# Tuning a minibinder against an Asp23/Gls24 family protein

The starting design is a 94-residue minibinder that lies along an exposed strand of an Asp23/Gls24 family envelope stress response protein from Sulfobacillus harzensis.

Target sequence: MPTIHIANDVIAEIAALAATEVEGVKGLAGGVASGLNDMLGRRSQSRGVRVDVEDRQVDLAVSLTVKYGVRIPEVAQKVQEHVKAQVERTTGLVVRTVDIHIQGVAFKTDEQADKQGG

Starting binder: SLEEAEDEAFLERMEEVGAQLVDFMGFDGEPEIERDGNVITVSIDGREVFTIEADLERRRARWRMSPDYDRRNYDVDMEIDENFILRATIRRRL

Folding the sequences together gives this model.
């Protein structure tokens, strides 16, 4: 029984765009099924953003990758601030949390033939 | 033994991860890496900035920033998985 449906995919799109606008963000991670977004598929998720809305409050989880060499805390904080601001401005909802999940930061592997024994 | 060699290789790799995390976390200065058992301590100018505690059974590690760091604006949890991929969760306190 839905009582309020502010299109979660719209919220996710706003958050995704906002996240990618931040310097240091390489892209959103965990994009799934974007090539299969037919009418039978799920269009409710933008890649790498999960949205949970209750009583006009929004919790967001943004999965992203960052450019090599960035200062992770600075980028994450800027993403959180920008996403919160853009979602609140555009939707009128209150953003309660913006969790940033930084995925797949690969460490430099100057021994890439490396670790053959272990 | 083979198990000991594998453990040592994993820990050596984690020391390399610790050195790289200095840059990712925005610390300035040359890291000083010390290892005691399964705990790797990273210091700059003689001050601990963070530790990495390795779980040799699971081939994972947990990062912990020095308590001296300012956390007023955010909390950070970071883990390094068995494939040496960093996952970080950052929550801003509002």
């Amino acid at each position: 029984m839905p009582t309020i449906h502010i299109a979660n995919d719209v919220i996710a799109e706003i958050a995704a765009l906002a996240a990618t606008e931040v310097e240091g963000v390489k892209g959103l991670a965990g994009g799934v099924a974007s090539g299969l977004n037919d009418m039978l598929g799920r269009r409710s998720q933008s890649r790498g953003v999960r949205v949970d809305v209750e009583d006009r409050q929004v919790d967001l989880a943004v999965s992203l990758t960052v450019k090599y060499g960035v200062r992770i805390p600075e980028v994450a904080q800027k993403v959180q601030e920008h996403v919160k601001a853009q979602v609140e401005r555009t939707t009128g909802l209150v953003v309660r949390t913006v969790d940033i999940h930084i995925q797949g930061v690969a460490f430099k592997t100057d021994e890439q033939a490396d670790k053959q024994g272990g | 033994s083979l198990e000991e060699a594998e453990d040592e290789a994993f820990l050596e790799r984690m020391e390399e991860v610790g050195a790289q995390l200095v840059d990712f976390m925005g610390f300035d200065g040359e890291p000083e890496i010390e290892r005691d058992g399964n705990v790797i301590t990273v210091s700059i100018d003689g001050r601990e900035v963070f530790t990495i505690e390795a779980d040799l059974e699971r081939r994972r590690a947990r990062w912990r920033m020095s308590p001296d760091y300012d956390r007023r604006n955010y909390d950070v949890d970071m883990e390094i998985d068995e494939n040496f991929i960093l996952r970080a969760t950052i929550r801003r306190r509002l």

The binder's sixth strand pairs with the target strand from Ile100 to Val105 through backbone hydrogen bonds. Its first helix sets Val17, Gln20, Leu21 and Phe24 against target Phe107. Binder Asp28, Arg91 and Arg92 form salt bridges with target Arg71, Asp99 and Glu81, respectively.

All structures and binding changes here are computational predictions, not experimental observations. Each variant is built from and compared with the current lead, initially the starting design.

## 1. Q20R and A54V

Binder Gln20, in the first helix, rests on target Phe107 and Lys108 and hydrogen-bonds to the Lys108 backbone. Ala54, in the third strand, has no lasting target contact.

Predicted binding is essentially unchanged, and the starting design remains the lead. Arg20 keeps only the Phe107 contact, and Val54 stays off the interface. A new backbone hydrogen bond from binder Phe84 to target Phe107 may offset the loss.

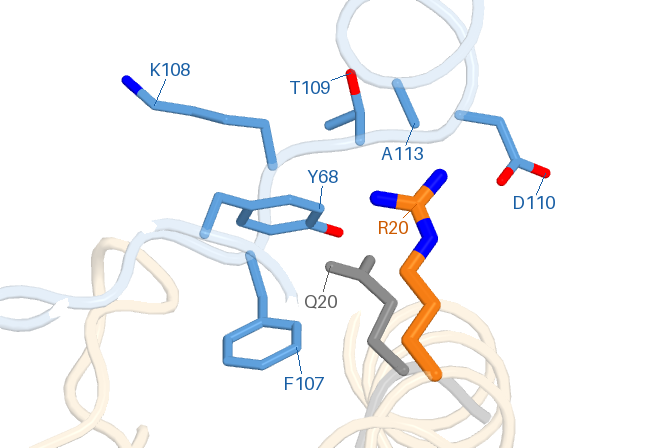
Q20R, with the old side chain in gray, the new one in orange and target residues, including Phe107 and Lys108, in blue. Here and below, any dashes link polar atoms that lie close in one sampled model; the description keeps to bonds found in a majority of the models.

## 2. F24V, M25F and L94N

In the first helix, Phe24 nestles among target Tyr68, Ile72, Val105 and Phe107, while Met25 meets target Pro73. The binder's terminal Leu94 grazes target Arg96.

This variant is expected to be a much weaker binder. It has no reliably modelled placement, so its contacts cannot be read. Valine may be too short to fill the hydrophobic site, though the other mutations could also be responsible.

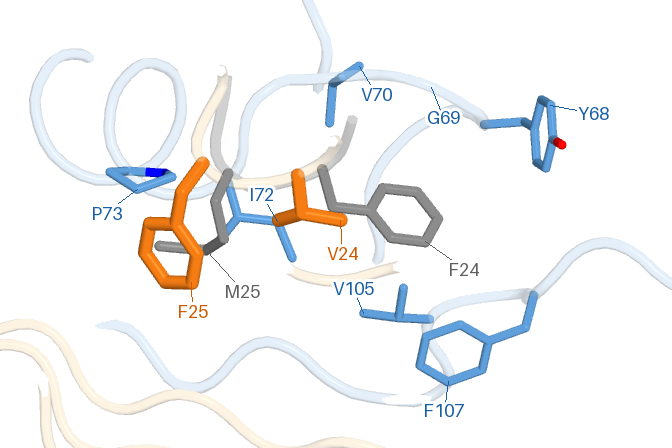
F24V and M25F beside target Tyr68, Ile72, Pro73, Val105 and Phe107.

## 3. R87N and R92F

Both positions lie in the binder's pairing strand. Arg87 brushes target Ile102 and Gln103, and Arg92 has its salt bridge to Glu81.

The pair is predicted to strengthen binding and becomes the current lead. Asn87 hydrogen-bonds to the backbone of target Gly104, and Phe92 lies against Ala76, Gln77 and Gln80 of a target helix. Covering that surface with a ring may be worth more than an exposed salt bridge, but either mutation could supply the gain.

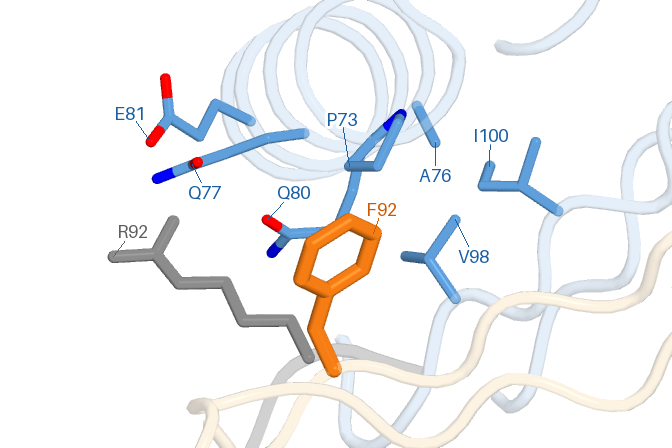
R92F next to target Ala76, Gln77, Gln80 and Glu81.

## 4. T51S, W63Y and L86M

Thr51 and Trp63 sit in binder strands without sustained target contact. Leu86, in the pairing strand, makes backbone hydrogen bonds to target Gly104 and Val105 and presses against Val105 and Phe107.

The modelled interface improves, and all three mutations are carried forward. Met86 preserves the leucine's contacts, Ser51 and Tyr63 stay off the target, and binder Ile80 now reaches target Phe107. Flexible methionine may let this cluster settle more closely, although the other two could act through the binder's fold.

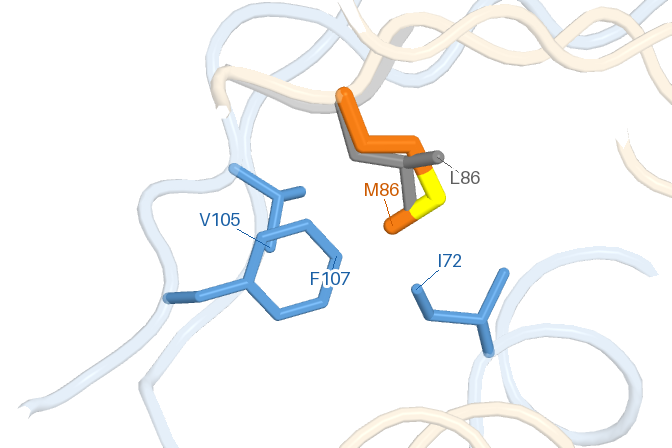
L86M with target Ile72, Val105 and Phe107.

## 5. L21I, F24E and F92Y

Binder Leu21 touches target Phe107, Phe24 fills the site by Ile72 and Val105, and Phe92 covers the target helix.

Together these mutations are predicted to destabilize the complex severely. Ile21 still meets Phe107, while Tyr92 leaves Ala76 and hydrogen-bonds to the target's Pro73 backbone. Glu24 keeps a backbone bond to Ile72 but loses all the ring's packing. A charge in this nonpolar site is the likeliest cause.

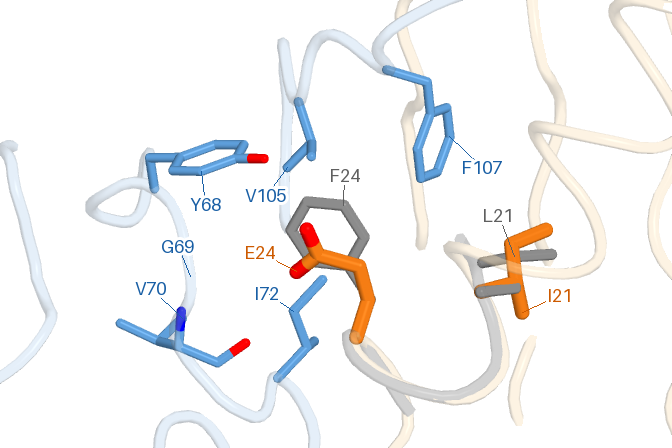
F24E and L21I near target Tyr68, Ile72, Val105 and Phe107.

## 6. V17I, F84G and F92I

The binder's helical Val17 contacts target Phe107. In the pairing strand, Phe84 skims target Val105 through Phe107, and Phe92 rests on Ala76, Gln77 and Gln80.

The combination is computed to be highly unfavorable. Both isoleucines retain their predecessors' partners, and Gly84 gains a backbone bond to Phe107, so the contacts explain little. Binder Ile80 does lose Phe107, and glycine may loosen the strand.

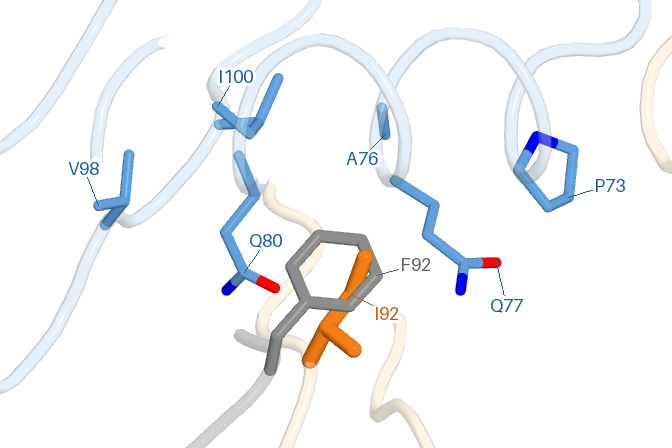
F92I facing target Ala76, Gln77 and Gln80.

## 7. E3R and F24M

Glu3, early in the binder's first helix, makes no persistent target contact. Phe24 contacts target Tyr68, Ile72, Val105 and Phe107.

The variant is expected to be a stronger binder and takes over as the current lead. Met24 gives up Tyr68 but keeps the other partners and the backbone bond to Ile72. Arg3 stays off the target, while binder Arg13 gains a hydrogen bond to target Thr109. The site seems to accept a long, pliable nonpolar chain in place of a ring, though neither mutation is tested alone.

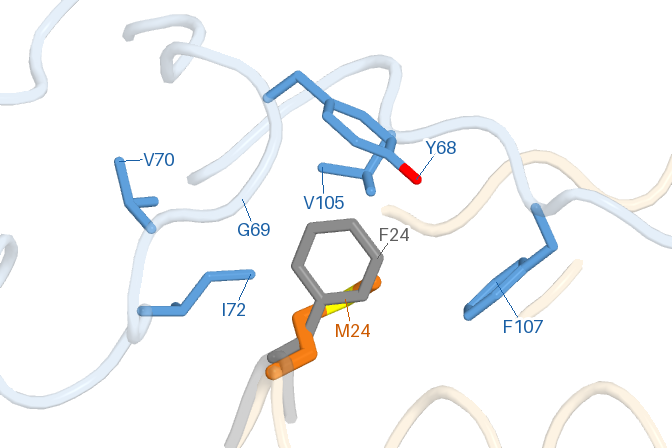
F24M among target Tyr68, Ile72, Val105 and Phe107.

## 8. V49L and N87P

Val49, in the binder's third strand, is off the interface. Asn87 hydrogen-bonds to the target's Gly104 backbone.

The modelled interface deteriorates sharply. Neither new residue holds a target contact, and binder Ile85 loses target Gly104 and Ala106. Proline lacks a backbone NH and fits poorly within strands, so it probably distorts the pairing edge.

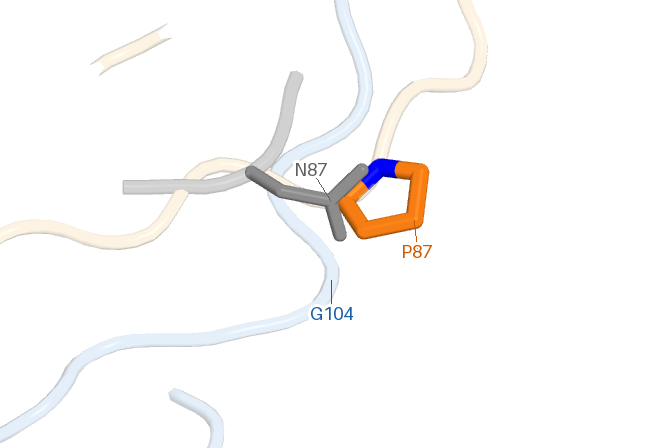
N87P near target Gly104, with the old binder laid onto the new pose.

## 9. G26K, A88S and F92Y

The backbone of binder Gly26, in the loop after the first helix, hydrogen-bonds to target Arg71. Ala88 pairs with the target's Ile102 backbone, and Phe92 lies on the target helix.

These changes are predicted to weaken binding greatly, and no trustworthy arrangement of the complex emerges. Lysine might strain a turn suited to glycine or repel Arg71, but the cause cannot be assigned.

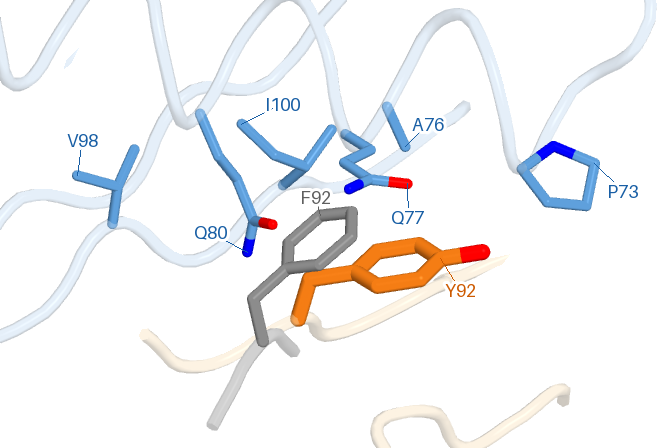
F92Y with target Pro73, Ala76, Gln77 and Gln80.

## 10. M24H and M86E

Both binder methionines contact target Val105 and Phe107, and Met24 also reaches Ile72.

A much weaker binder is expected. His24 keeps Phe107 and its backbone bond to Ile72, but no longer packs against Ile72 or Val105. Glu86 only grazes target Gln103 and Gly104, losing the methionine's packing and strand hydrogen bonds. Polar groups probably cost too much to bury here.

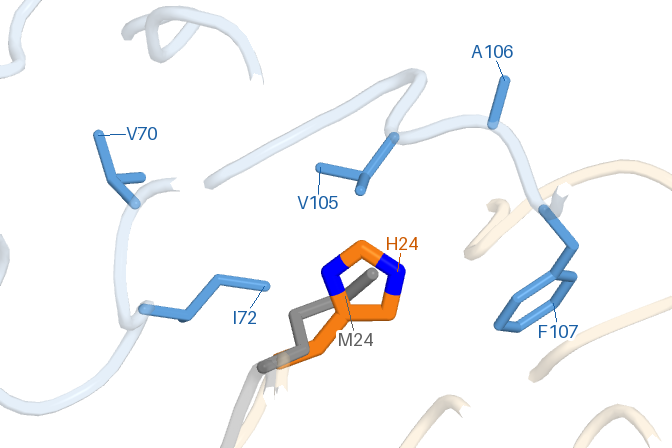
M24H beside target Ile72, Val105 and Phe107.

## 11. V17L and D28Q

Binder Val17 touches target Phe107, and the loop residue Asp28 forms the salt bridge with target Arg71.

The pair is computed to be unfavorable. Leu17 still meets Phe107, but neutral Gln28 makes only a glancing contact with Arg71. Binder Gly26 also loses its bond to Arg71, and Met24 loses target Val105. The salt bridge may help hold this loop in place.

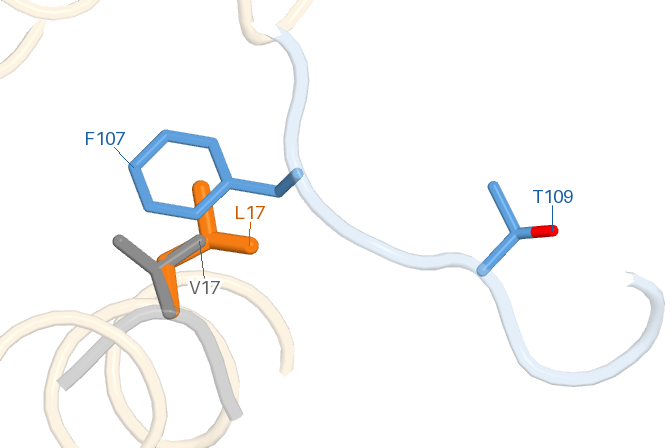
V17L near target Phe107 and Thr109.

## 12. L21H and F92I

Binder Leu21 sits against target Phe107, and Phe92 spans target Ala76, Gln77 and Gln80.

The mutations are predicted to destabilize the complex strongly. His21 still touches Phe107, but neighboring Gln20 loses its hold on target Lys108. Ile92 gains a backbone hydrogen bond to Gln80 and loses Ala76. A polar ring may unsettle the first helix, and isoleucine may cover the target helix less well.

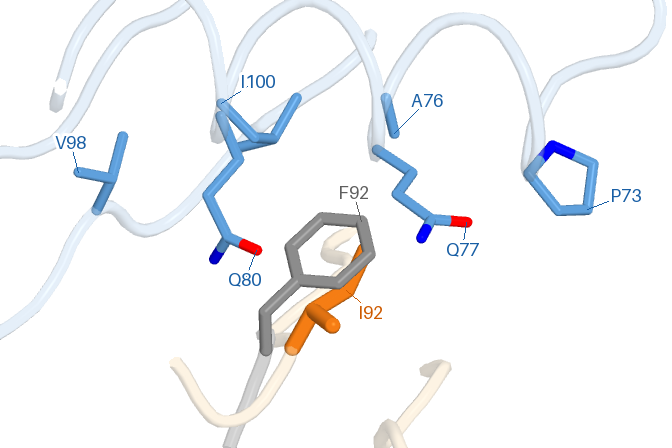
F92I alongside target Ala76, Gln77 and Gln80.

## 13. N73D, F84L and R91M

The binder's loop residue Asn73 lightly contacts target Gln77. In the current lead, Phe84 leans on target Thr109, and Arg91 forms a salt bridge with Asp99.

The modelled interface deteriorates. Asp73 has no stable contact, and Leu84 trades Thr109 for a backbone bond to Phe107. Met91 still touches Asp99 but cannot pair with its charge, a plausible source of the loss.

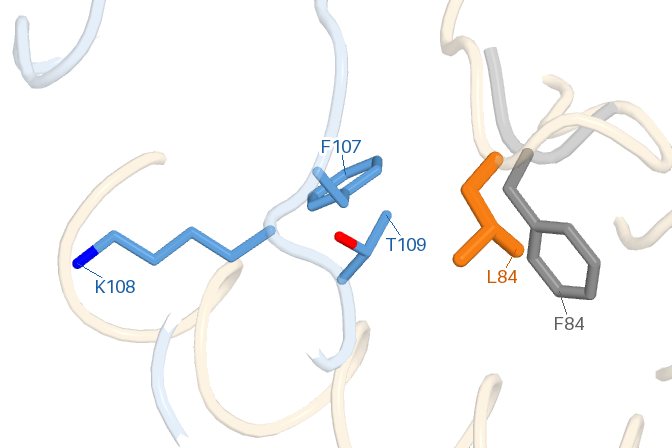
F84L with target Phe107, Lys108 and Thr109.

## 14. I85N, A88L and F92Q

All three lie in the pairing strand. Ile85 covers target Gly104 and Ala106, Ala88 bonds to the Ile102 backbone, and Phe92 meets the target helix.

Binding is predicted to weaken markedly. Leu88 keeps its backbone bond and adds packing with target Ile72 and Ile102, but Asn85 and Gln92 retain only faint contacts. Losing nonpolar coverage at both ends of the strand probably outweighs anything gained in the middle.

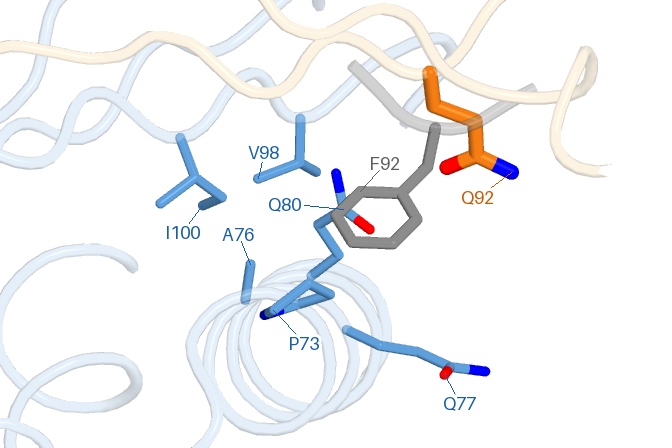
F92Q by target Ala76, Gln77 and Gln80.

## 15. L21I and Y74P

Binder Leu21 contacts target Phe107, and Tyr74, in the fifth strand, rests against target Pro73.

This variant is computed to be very unfavorable. Ile21 keeps Phe107, whereas Pro74 loses the target altogether. Proline may also disturb the binder's sheet, although isoleucine, less suited to helices than leucine, could contribute.

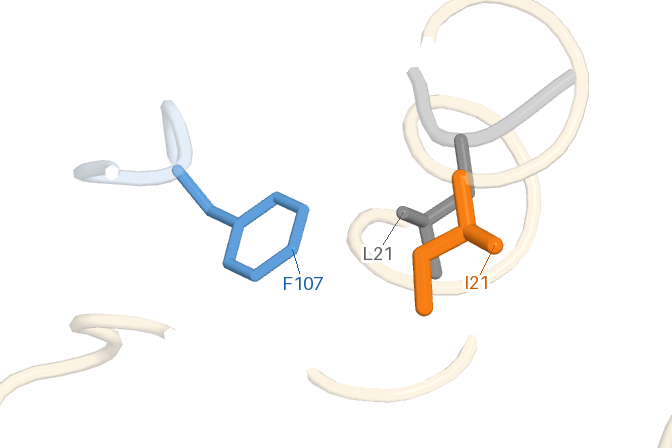
L21I next to target Phe107.

## 16. D28A and I80L

Binder Asp28 pairs with target Arg71, and Ile80, in the fifth strand, touches target Phe107.

The result is expected to be a weaker binder, so the lead stands. Leu80 preserves the Phe107 contact, but Ala28 has no target partner and Gly26 again loses its bond to Arg71. The resemblance to variant 11 suggests that this loop depends on its negative charge.

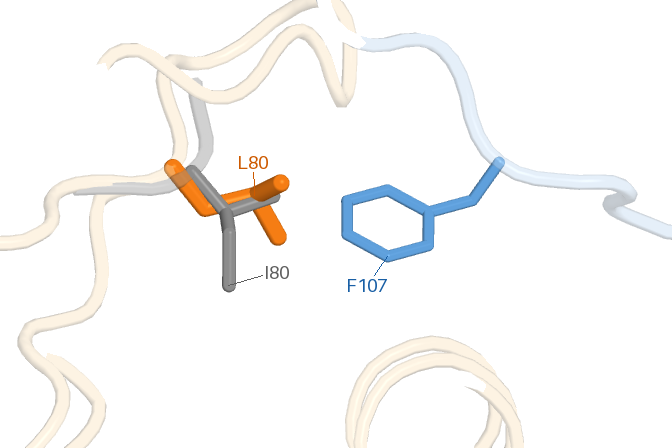
I80L beside target Phe107.

## The final design

Variant 7 is the best overall, carrying E3R, F24M, T51S, W63Y, L86M, R87N and R92F. It is expected to be a much stronger binder than the starting design, and its interface is modelled with confidence.

Final binder: SLREAEDEAFLERMEEVGAQLVDMMGFDGEPEIERDGNVITVSIDGREVFSIEADLERRRARYRMSPDYDRRNYDVDMEIDENFIMNATIRFRL

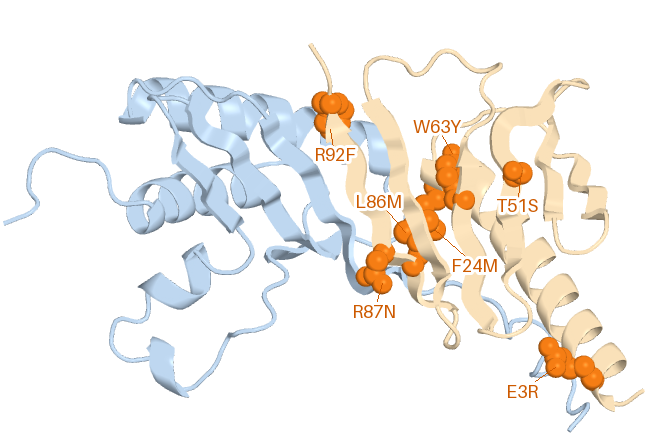
The final complex, with the target in pale blue, the binder in pale orange and side chains that differ from the start as orange spheres.

## What this target wants from a binder

Because mutations always come in groups, preferences at single positions are inferences. The predictions favor an unbroken binder strand paired with target Ile100 through Val105, with nonpolar Ile85 over Gly104 and Ala106 and Asn87 bonding to the Gly104 backbone. They also favor a hydrophobic cluster around target Ile72, Val105 and Phe107, supplied by binder Val17, Leu21, Ile80 and methionines at 24 and 86.

Along the target helix, the preferred arrangement has binder Tyr74 on Pro73 and Phe92 across Ala76, Gln77 and Gln80. At the margins, the predictions favor complementary charges: binder Asp28 for target Arg71, supported by Gly26, and binder Arg91 for target Asp99.

They disfavor polar or charged side chains in the hydrophobic cluster, prolines in the contacting strands and removal of either remaining salt bridge. Every variant that replaces Phe92 or Leu21 is also predicted to bind far more weakly, so both are best retained.